# A nanobody against a DUF4259 domain-containing protein

The target is a DUF4259 domain-containing protein from unclassified Bacteroidota.

Target sequence: MTNSTFSNFESETTATFTEDLIVNGYGLIAIALETIIDDAENADIISCEEALLSSEIIAAATGNPAHDFPGDLLEWMHTHIPQGSAEHANLLEMREKAADAIDNIVTNSELRELWEDTNSFSEWFDAQVALQKRILE

Starting nanobody (VHH): QVQLVESGGGLVQAGGSLRLSCAASGFTDEPRSYYWYRQAPGKEREWVAAILSKGGPTEYADSVKGRFTISRDNAKNTVYLQMNSLKPEDTAVYYCYVVQKGPYWGQGTQVTVSA

The predicted pose of the binder on its target:
């Protein structure tokens, strides 16, 4: 067993999605997941990455953040999605939707096609399986 | 009530083969994907293989690729793990896992590979 070296936070989408969340609010998380649930096979790479980042935020809301979860995003969550808030409860209600979105992305998507052609596909896939587990635990 | 039941584990010599089964029951909708995990003594549970969506792709951890094959029989609601060319390092409890509306884990089945 090797530890995964892949991180969903290494993409350029991380910075732009974080800025969008700060400006437009946490409602973008539901939109990102629903975009993938509605049509994963035709969603572009950025939409897939936004759904995976949204799933990372939900994992953090359940108490299971990635080891490398960005500090500025964690601070944003503490300010705008504090424990006990309606916003926090709404994120926890999306856990199954997030797991379903991840399953769709790893099964058939433009993002899967991108990673299939690399030497890092196994690490990418492992990271998404681990993310599903962190969301549901 | 959802239930996953693994079977087929046992003691086998290195180089041998085993076929594990996982029978699924109680799901309102058939599971889209099934995962196999394993846990060796003193280690964390690790992913081994996945069969994604009905008729979708199969994926394997690097440590088992080429030796293990996951498959499913939807008529029996059963997923299988065919394990060939077994090594002592494959010794573990093997678990069936479904993420859908879960998590759901089976009770596990012990596989022991002797030198």
């Amino acid at each position: 067993m090797t530890n995964s070296t892949f991180s969903n936070f290494e993409s350029e989408t991380t910075a732009t999605f974080t800025e969008d969340l700060i400006v437009n609010g946490y409602g973008l998380i539901a939109i990102a997941l629903e975009t993938i649930i509605d049509d994963a096979e035709n969603a572009d790479i950025i939409s897939c990455e936004e759904a995976l980042l949204s799933s990372e935020i939900i994992a953090a809301a359940t108490g299971n953040p990635a080891h490398d979860f960005p500090g500025d995003l964690l601070e944003w969550m503490h300010t705008h999605i504090p424990q006990g808030s309606a916003e926090h409860a709404n994120l926890l209600e999306m856990r199954e939707k997030a797991a379903d979105a991840i399953d769709n992305i790893v099964t058939n998507s433009e993002l899967r096609e991108l990673w299939e052609d690399t030497n890092s596909f196994s690490e990418w896939f492992d990271a998404q399986v681990a993310l599903q587990k962190r969301i549901l635990e | 009530q959802v239930q996953l039941v693994e079977s087929g584990g046992g003691l086998v010599q290195a180089g041998g083969s085993l076929r594990l089964s996982c029978a699924a029951s109680g799901f309102t909708d058939e599971p889209r994907s099934y995962y196999w995990y394993r846990q060796a003594p003193g280690k964390e549970r690790e992913w081994v293989a996945a069969i994604l969506s009905k008729g979708g792709p199969t994926e394997y951890a690097d440590s088992v690729k080429g030796r293990f094959t996951i498959s499913r029989d939807n008529a029996k609601n059963t997923v299988y793990l065919q394990m060939n060319s077994l090594k002592p390092e494959d010794t573990a409890v093997y678990y069936c896992y479904v993420v859908q509306k879960g998590p759901y884990w089976g009770q596990g089945t012990q596989v022991t590979v002797s030198a």

The site is largely helical, with the target's nonpolar Val106, Phe121, Phe125, Val129 and Leu136 set among polar and charged residues. The nanobody meets it with all three complementarity-determining regions (CDRs) and part of its framework. Numbering is sequential along each chain and follows no antibody scheme.

All structures, and all gains, losses and neutral effects, are computed rather than measured. Each design edits the baseline, meaning the best nanobody so far.

## p.Pro57Ala

Against the starting baseline, p.Pro57Ala is predicted to bind about equally well. Proline in CDR2 rests against target Arg112, which alanine hardly reaches. Elsewhere, binder Arg32 and Ser33 engage target Thr107, binder Glu44 pairs with target Lys133, and binder Trp47 leaves target Asp126. These changes may offset one another, and the edit is not kept.

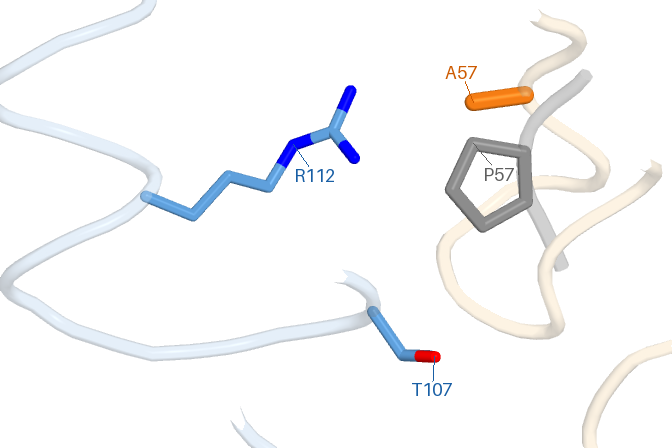
The p.Pro57Ala edit, with the old side chain gray, the new one orange, and target Thr107 and Arg112 blue. The close-ups each come from a single predicted structure, whose polar contacts are dashed; the discussion ignores those that don't recur across predictions.

## p.Ser53Pro/p.Glu59Ser/p.Tyr97Asn

This combination is predicted to be detrimental to binding. In the baseline, CDR2's Glu59 forms a salt bridge with target Arg112 and lies against target Phe121 and Phe125, while binder Ser53 and Tyr97 only graze the surface. Serine is probably too short to replace glutamate, but the design yields no reliable pose, and any of the edits could be responsible.

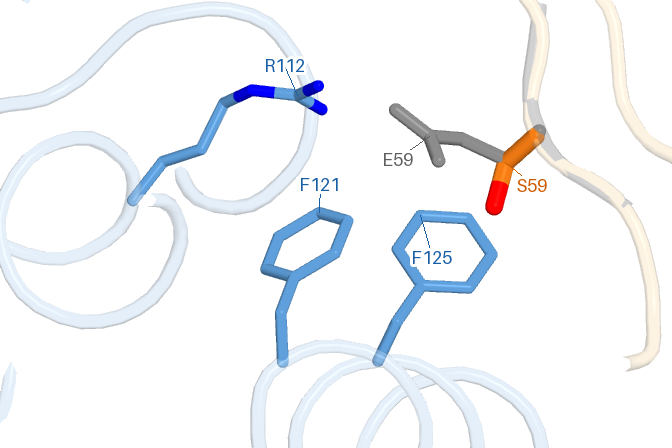
The p.Glu59Ser edit laid onto the baseline pose, with target Arg112, Phe121 and Phe125.

## p.Arg32Pro/p.Leu52Val/p.Ser53Tyr

The computed verdict on these edits is reduced binding. Proline removes the CDR1 charge that pairs with target Asp100 and Asp103. In CDR2, valine shortens the side chain touching target Val106 and Phe125, and tyrosine adds bulk near target Thr107. Without a dependable model of the complex, these remain possible causes only.

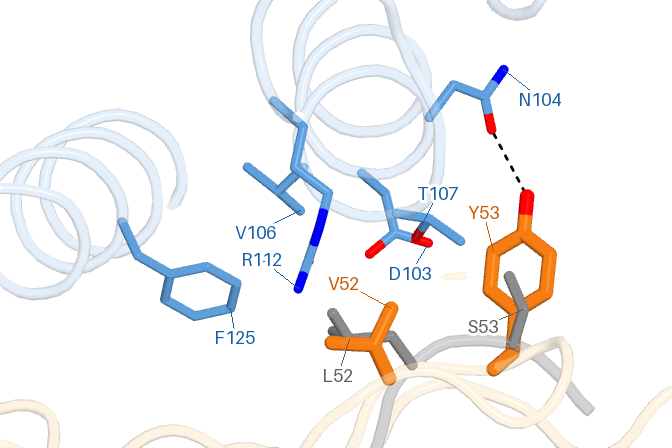
The p.Leu52Val/p.Ser53Tyr edits, with target Asp103, Asn104, Val106, Thr107, Arg112 and Phe125.

## p.Arg32Asn/p.Gly102His

For this pair, the binding prediction is unfavorable. Asparagine, short and neutral, cannot reproduce arginine's salt bridges to target Asp100 and Asp103. Histidine adds a ring where CDR3's glycine only brushes target Glu96. The pose is uncertain, and the lost charge is a plausible but unproven explanation.

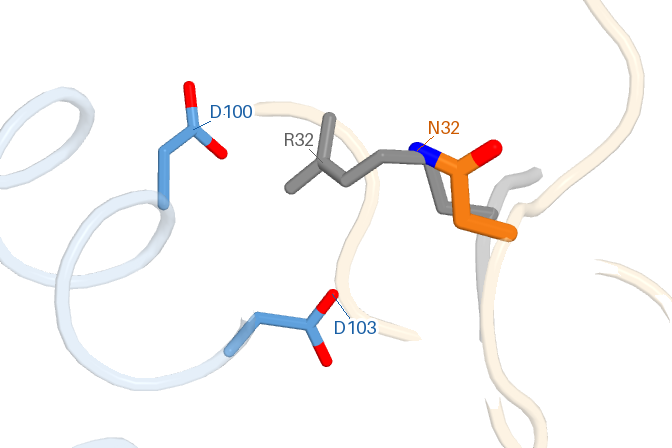
The p.Arg32Asn edit beside target Asp100 and Asp103.

## p.Lys101Asn/p.Gly102Ala

Incorporating these CDR3 edits is expected to reduce affinity. Binder Lys101 lies against target Glu96, so asparagine withdraws a positive charge from an acidic neighborhood. Alanine may also restrict a backbone that glycine leaves flexible. No convincing pose emerges to distinguish these possibilities.

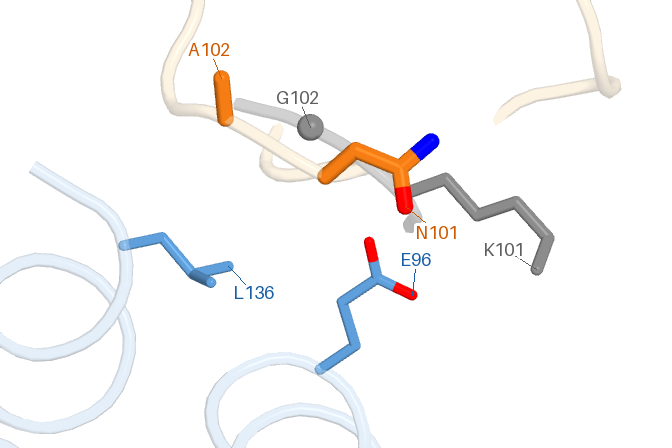
The p.Lys101Asn/p.Gly102Ala edits, with target Glu96 and Leu136.

## p.Glu59Gln

With p.Glu59Gln in the binder, predicted binding holds steady. Glutamine gives up the salt bridge to target Arg112 but still lies against target Phe121 and Phe125. This suggests that the side chain's reach matters more here than its charge. The baseline keeps glutamate.

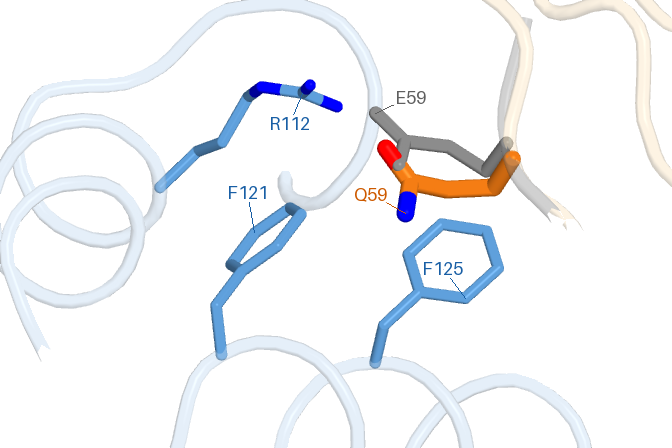
The p.Glu59Gln edit among target Arg112, Phe121 and Phe125.

## p.Ser33Leu/p.Tyr97Glu

Against the baseline, this design is predicted to bind worse. Leucine cannot make the hydrogen bond from CDR1's Ser33 to target Asp103. Glutamate replaces a CDR3 ring that skims target Lys133 and Leu136. Pairing with that lysine is chemically conceivable, but no reliable pose supports it.

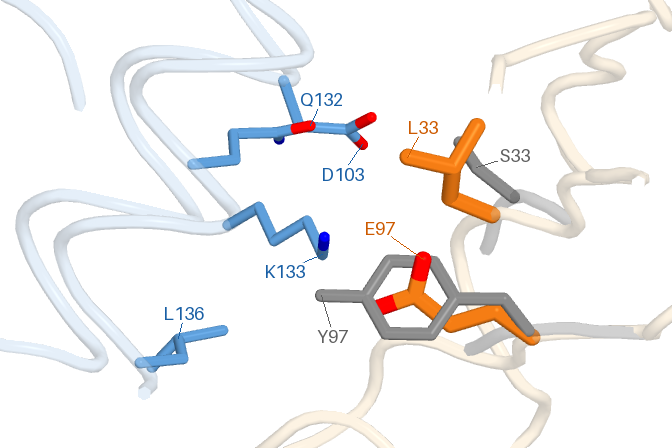
The p.Ser33Leu/p.Tyr97Glu edits laid onto the baseline pose, with target Asp103, Gln132, Lys133 and Leu136.

## p.Arg32Tyr/p.Pro103Tyr

These tyrosines are expected to impair binding. One removes the charge facing target Asp100 and Asp103, and the other replaces a compact CDR3 proline resting on target Leu136. The binder cannot be placed with confidence, and either lost attraction or added bulk could explain the decline.

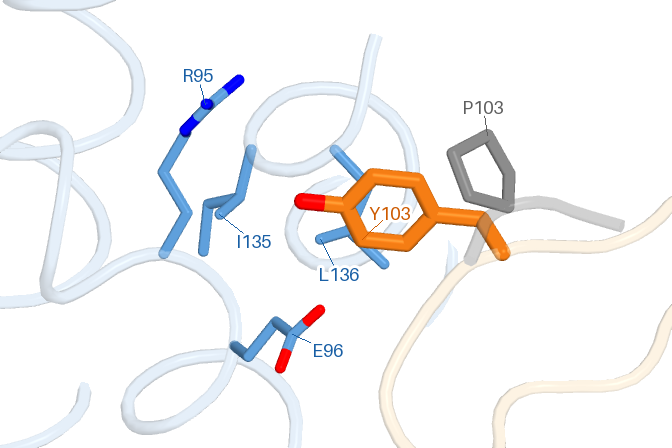
The p.Pro103Tyr edit laid onto the baseline pose, with target Arg95, Glu96, Ile135 and Leu136.

## p.Leu52Phe/p.Pro57Val/p.Pro103Val

The computed verdict on this combination is improved binding, and it becomes the baseline. Binder Phe52 keeps leucine's contacts with target Val106 and Phe125 and extends to target Asp103 and Thr107. Binder Val57 touches target Thr107 in place of Arg112, while binder Val103 retains target Leu136 and adds Lys133.

The pose also shifts. Binder Tyr37 gains a hydrogen bond to target Asp126, and binder Trp47 and Ala50 meet target Ser122 and Phe125, respectively. Hydrogen bonds from binder Tyr35 to target Asp103 and from binder Lys65 to target Ser122 disappear, as does Trp47's contact with target Val129. Broader nonpolar packing plausibly outweighs these losses, though no single edit can take the credit.

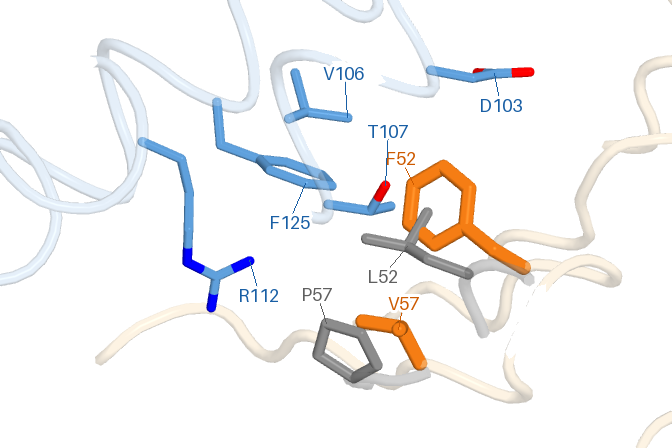
The p.Leu52Phe/p.Pro57Val edits, with target Asp103, Val106, Thr107, Arg112 and Phe125.

## p.Arg32Leu

For p.Arg32Leu, the binding prediction is strongly unfavorable. In this baseline, arginine forms a salt bridge with target Asp100. Leucine offers that carboxylate no partner, and the design finds no credible pose. This edit isolates position 32, supporting the inference that lost charge also burdens the proline, asparagine and tyrosine variants.

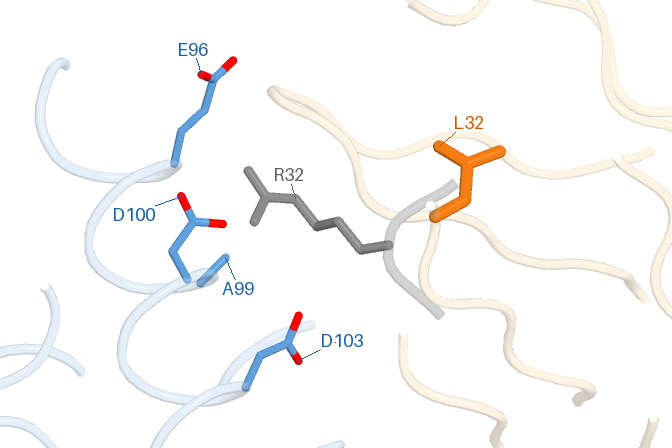
The p.Arg32Leu edit, with target Glu96, Ala99, Asp100 and Asp103.

## p.Tyr35Phe/p.Tyr97Phe

Incorporating these phenylalanines is expected to reduce affinity. Each edit removes only a hydroxyl, and the rings at 35 and 97 still touch target Val129 and Lys133, respectively. Binder Phe52 loses contact with target Asp103, but the contacts do not clearly explain the decline.

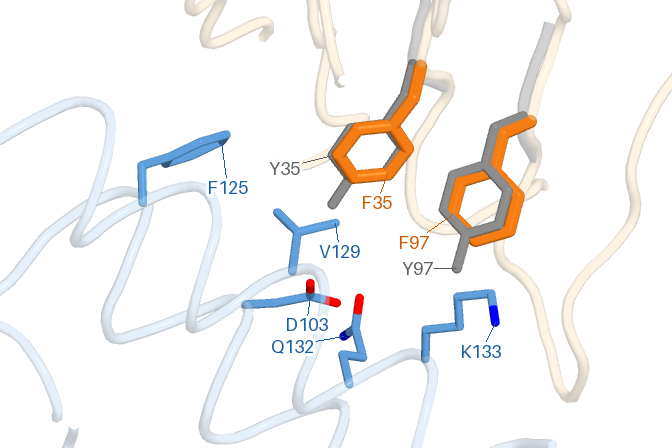
The p.Tyr35Phe/p.Tyr97Phe edits, with target Asp103, Phe125, Val129, Gln132 and Lys133.

## p.Gly55Asn

With p.Gly55Asn in the binder, predicted binding improves greatly, and the edit is carried forward. Glycine at this CDR2 position has no consistent target contact, whereas asparagine hydrogen-bonds to target Thr107. Binder Arg32 also gains a salt bridge to target Glu96. The amide probably helps by giving a polar partner to a threonine already flanked by binder Phe52 and Val57.

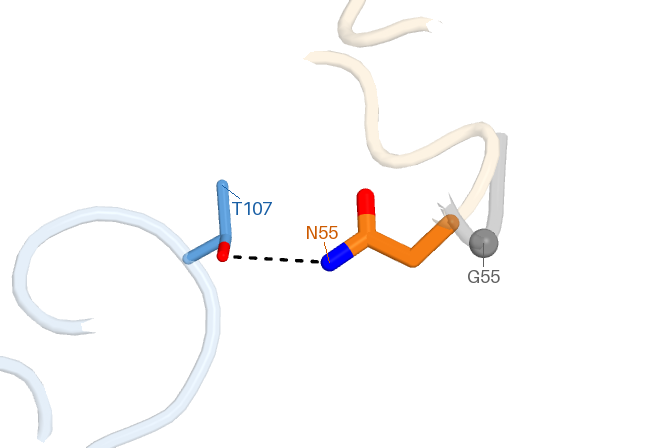
The p.Gly55Asn edit beside target Thr107.

## p.Val99Asn/p.Lys101Trp/p.Gly102Ser

Against the new baseline, this design is predicted to bind far worse. Tryptophan puts a bulky neutral ring where lysine meets target Glu96. Asparagine and serine add polar groups at CDR3 positions that lightly touch target Leu136. Either mismatch could matter, but the pose is unresolved.

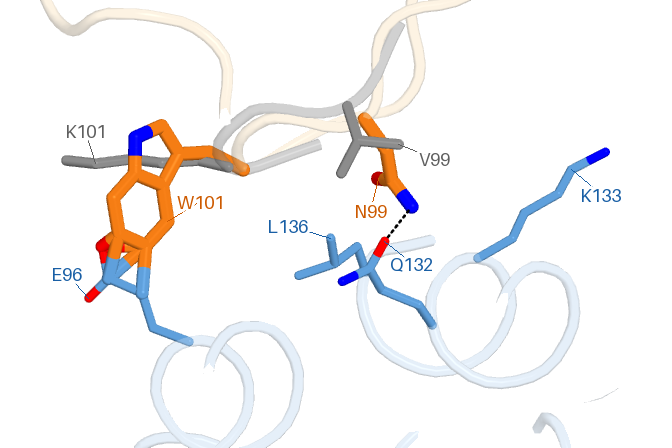
The p.Val99Asn/p.Lys101Trp edits, with target Glu96, Gln132, Lys133 and Leu136.

## p.Ser33Arg/p.Ala50Arg/p.Tyr97Ile

These edits are predicted to be highly detrimental to binding. Binder Ser33 grazes target Gln132 and binder Ala50 sits against target Phe125, so long, charged arginines may crowd the interface. Isoleucine also removes the ring lying on target Lys133. No trustworthy pose shows which change matters most.

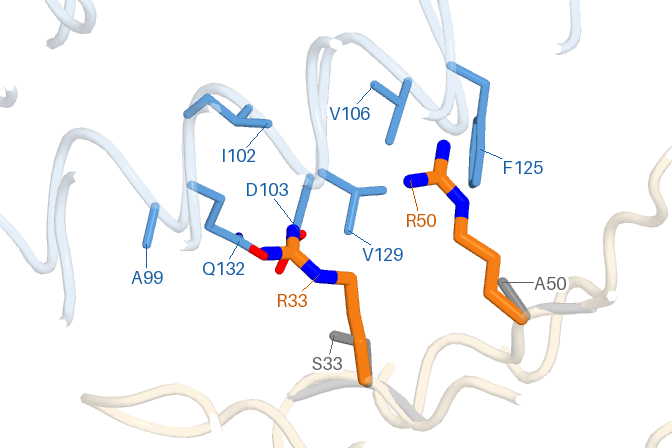
The p.Ser33Arg/p.Ala50Arg edits laid onto the baseline pose, with target Ala99, Ile102, Asp103, Val106, Phe125, Val129 and Gln132.

## p.Thr58Ile/p.Gln100Ser

The computed verdict on this pair is improved binding, and both edits join the baseline. Neither threonine nor isoleucine at CDR2 position 58 contacts the target consistently, and glutamine and serine at CDR3 position 100 both just brush target Leu136. The contacts do not explain the gain, though an effect on loop shape is possible.

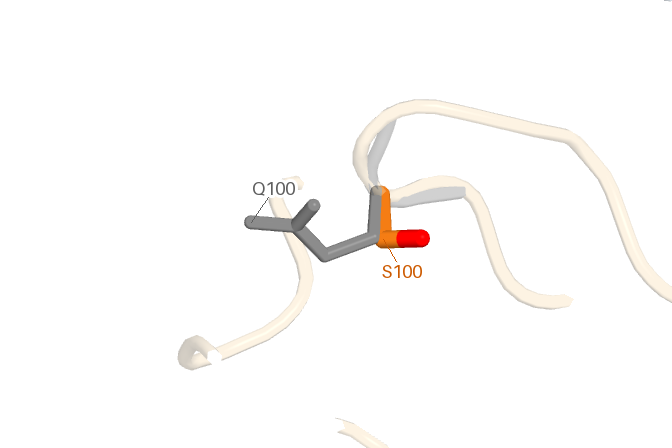
The p.Gln100Ser edit, with no target residue close enough to be drawn.

## p.Phe52Asn/p.Val99Trp

For this pair, the binding prediction is strongly unfavorable. Asparagine removes the ring spanning target Asp103, Val106, Thr107 and Phe125, while tryptophan greatly enlarges a side chain near target Gln132 and Leu136. The binder's placement is uncertain, and both lost packing and crowding may contribute.

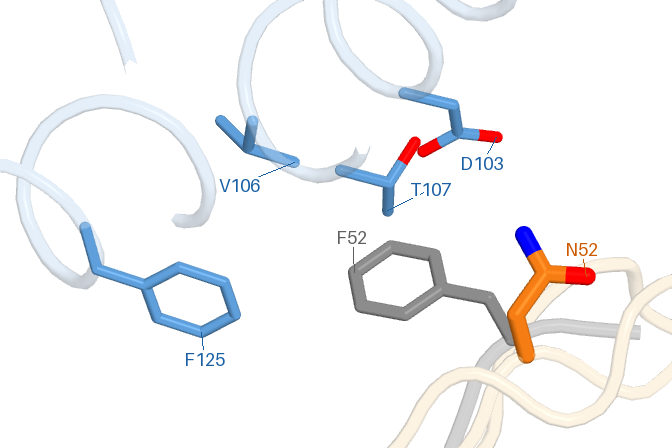
The p.Phe52Asn edit laid onto the baseline pose, with target Asp103, Val106, Thr107 and Phe125.

## p.Val57Ile

Incorporating p.Val57Ile is not expected to alter affinity appreciably. Both branched side chains rest on target Thr107, and the extra carbon finds no new partner. As with the earlier alanine, the position appears tolerant of modest size changes. Valine stays.

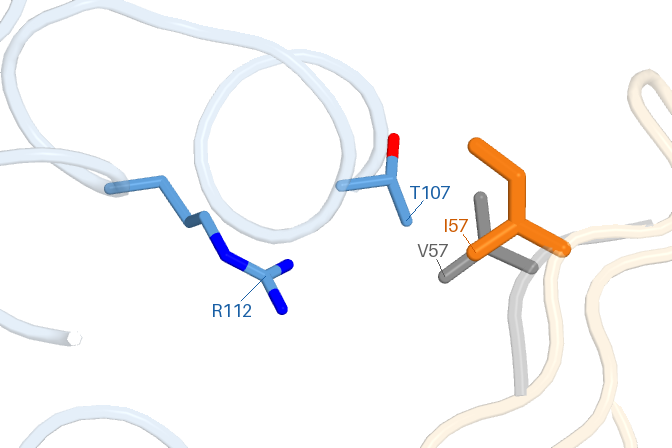
The p.Val57Ile edit, with target Thr107 and Arg112.

## p.Phe52Gln

With p.Phe52Gln in the binder, predicted binding worsens sharply. Phenylalanine covers target Asp103, Val106, Thr107 and Phe125, whereas the glutamine design has no dependable pose. A flexible amide probably suits this largely nonpolar patch poorly, which also fits the asparagine result.

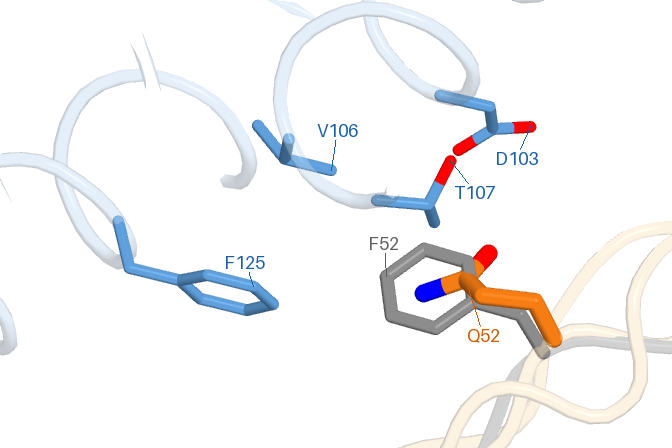
The p.Phe52Gln edit among target Asp103, Val106, Thr107 and Phe125.

## The resulting nanobody

The best design carries p.Leu52Phe/p.Gly55Asn/p.Pro57Val/p.Thr58Ile/p.Gln100Ser/p.Pro103Val and is predicted to bind far better than the start.

Final sequence: QVQLVESGGGLVQAGGSLRLSCAASGFTDEPRSYYWYRQAPGKEREWVAAIFSKNGVIEYADSVKGRFTISRDNAKNTVYLQMNSLKPEDTAVYYCYVVSKGVYWGQGTQVTVSA

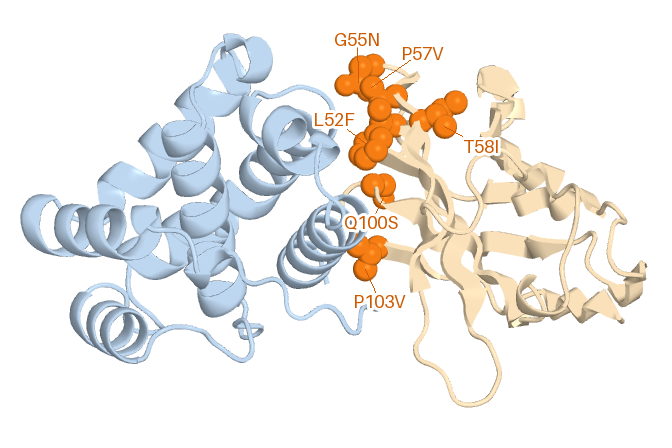
The whole final complex, with the target pale blue, the binder pale orange and side chains that differ from the start as orange spheres.

## What this target wants

The predictions most clearly favor three binder side chains: a positive Arg32 facing target Glu96 and Asp100, an aromatic Phe52 over target Val106 and Phe125, and a hydrogen-bonding Asn55 beside target Thr107. Binder position 57 accepts valine or isoleucine, and position 59 accepts glutamate or glutamine against the target's phenylalanines.

Less certainly, because the evidence comes from combined edits, they favor small binder residues at 33 and 50, tyrosines at 35 and 97, and Val99, Lys101, Gly102 and Val103 in CDR3. Ile58 and Ser100 are favored as a pair.

Above all, the predictions argue against removing the charge at 32 or replacing the ring at 52 with a polar amide. They also suggest caution with added bulk at 33, 50, 99 and 101 to 103.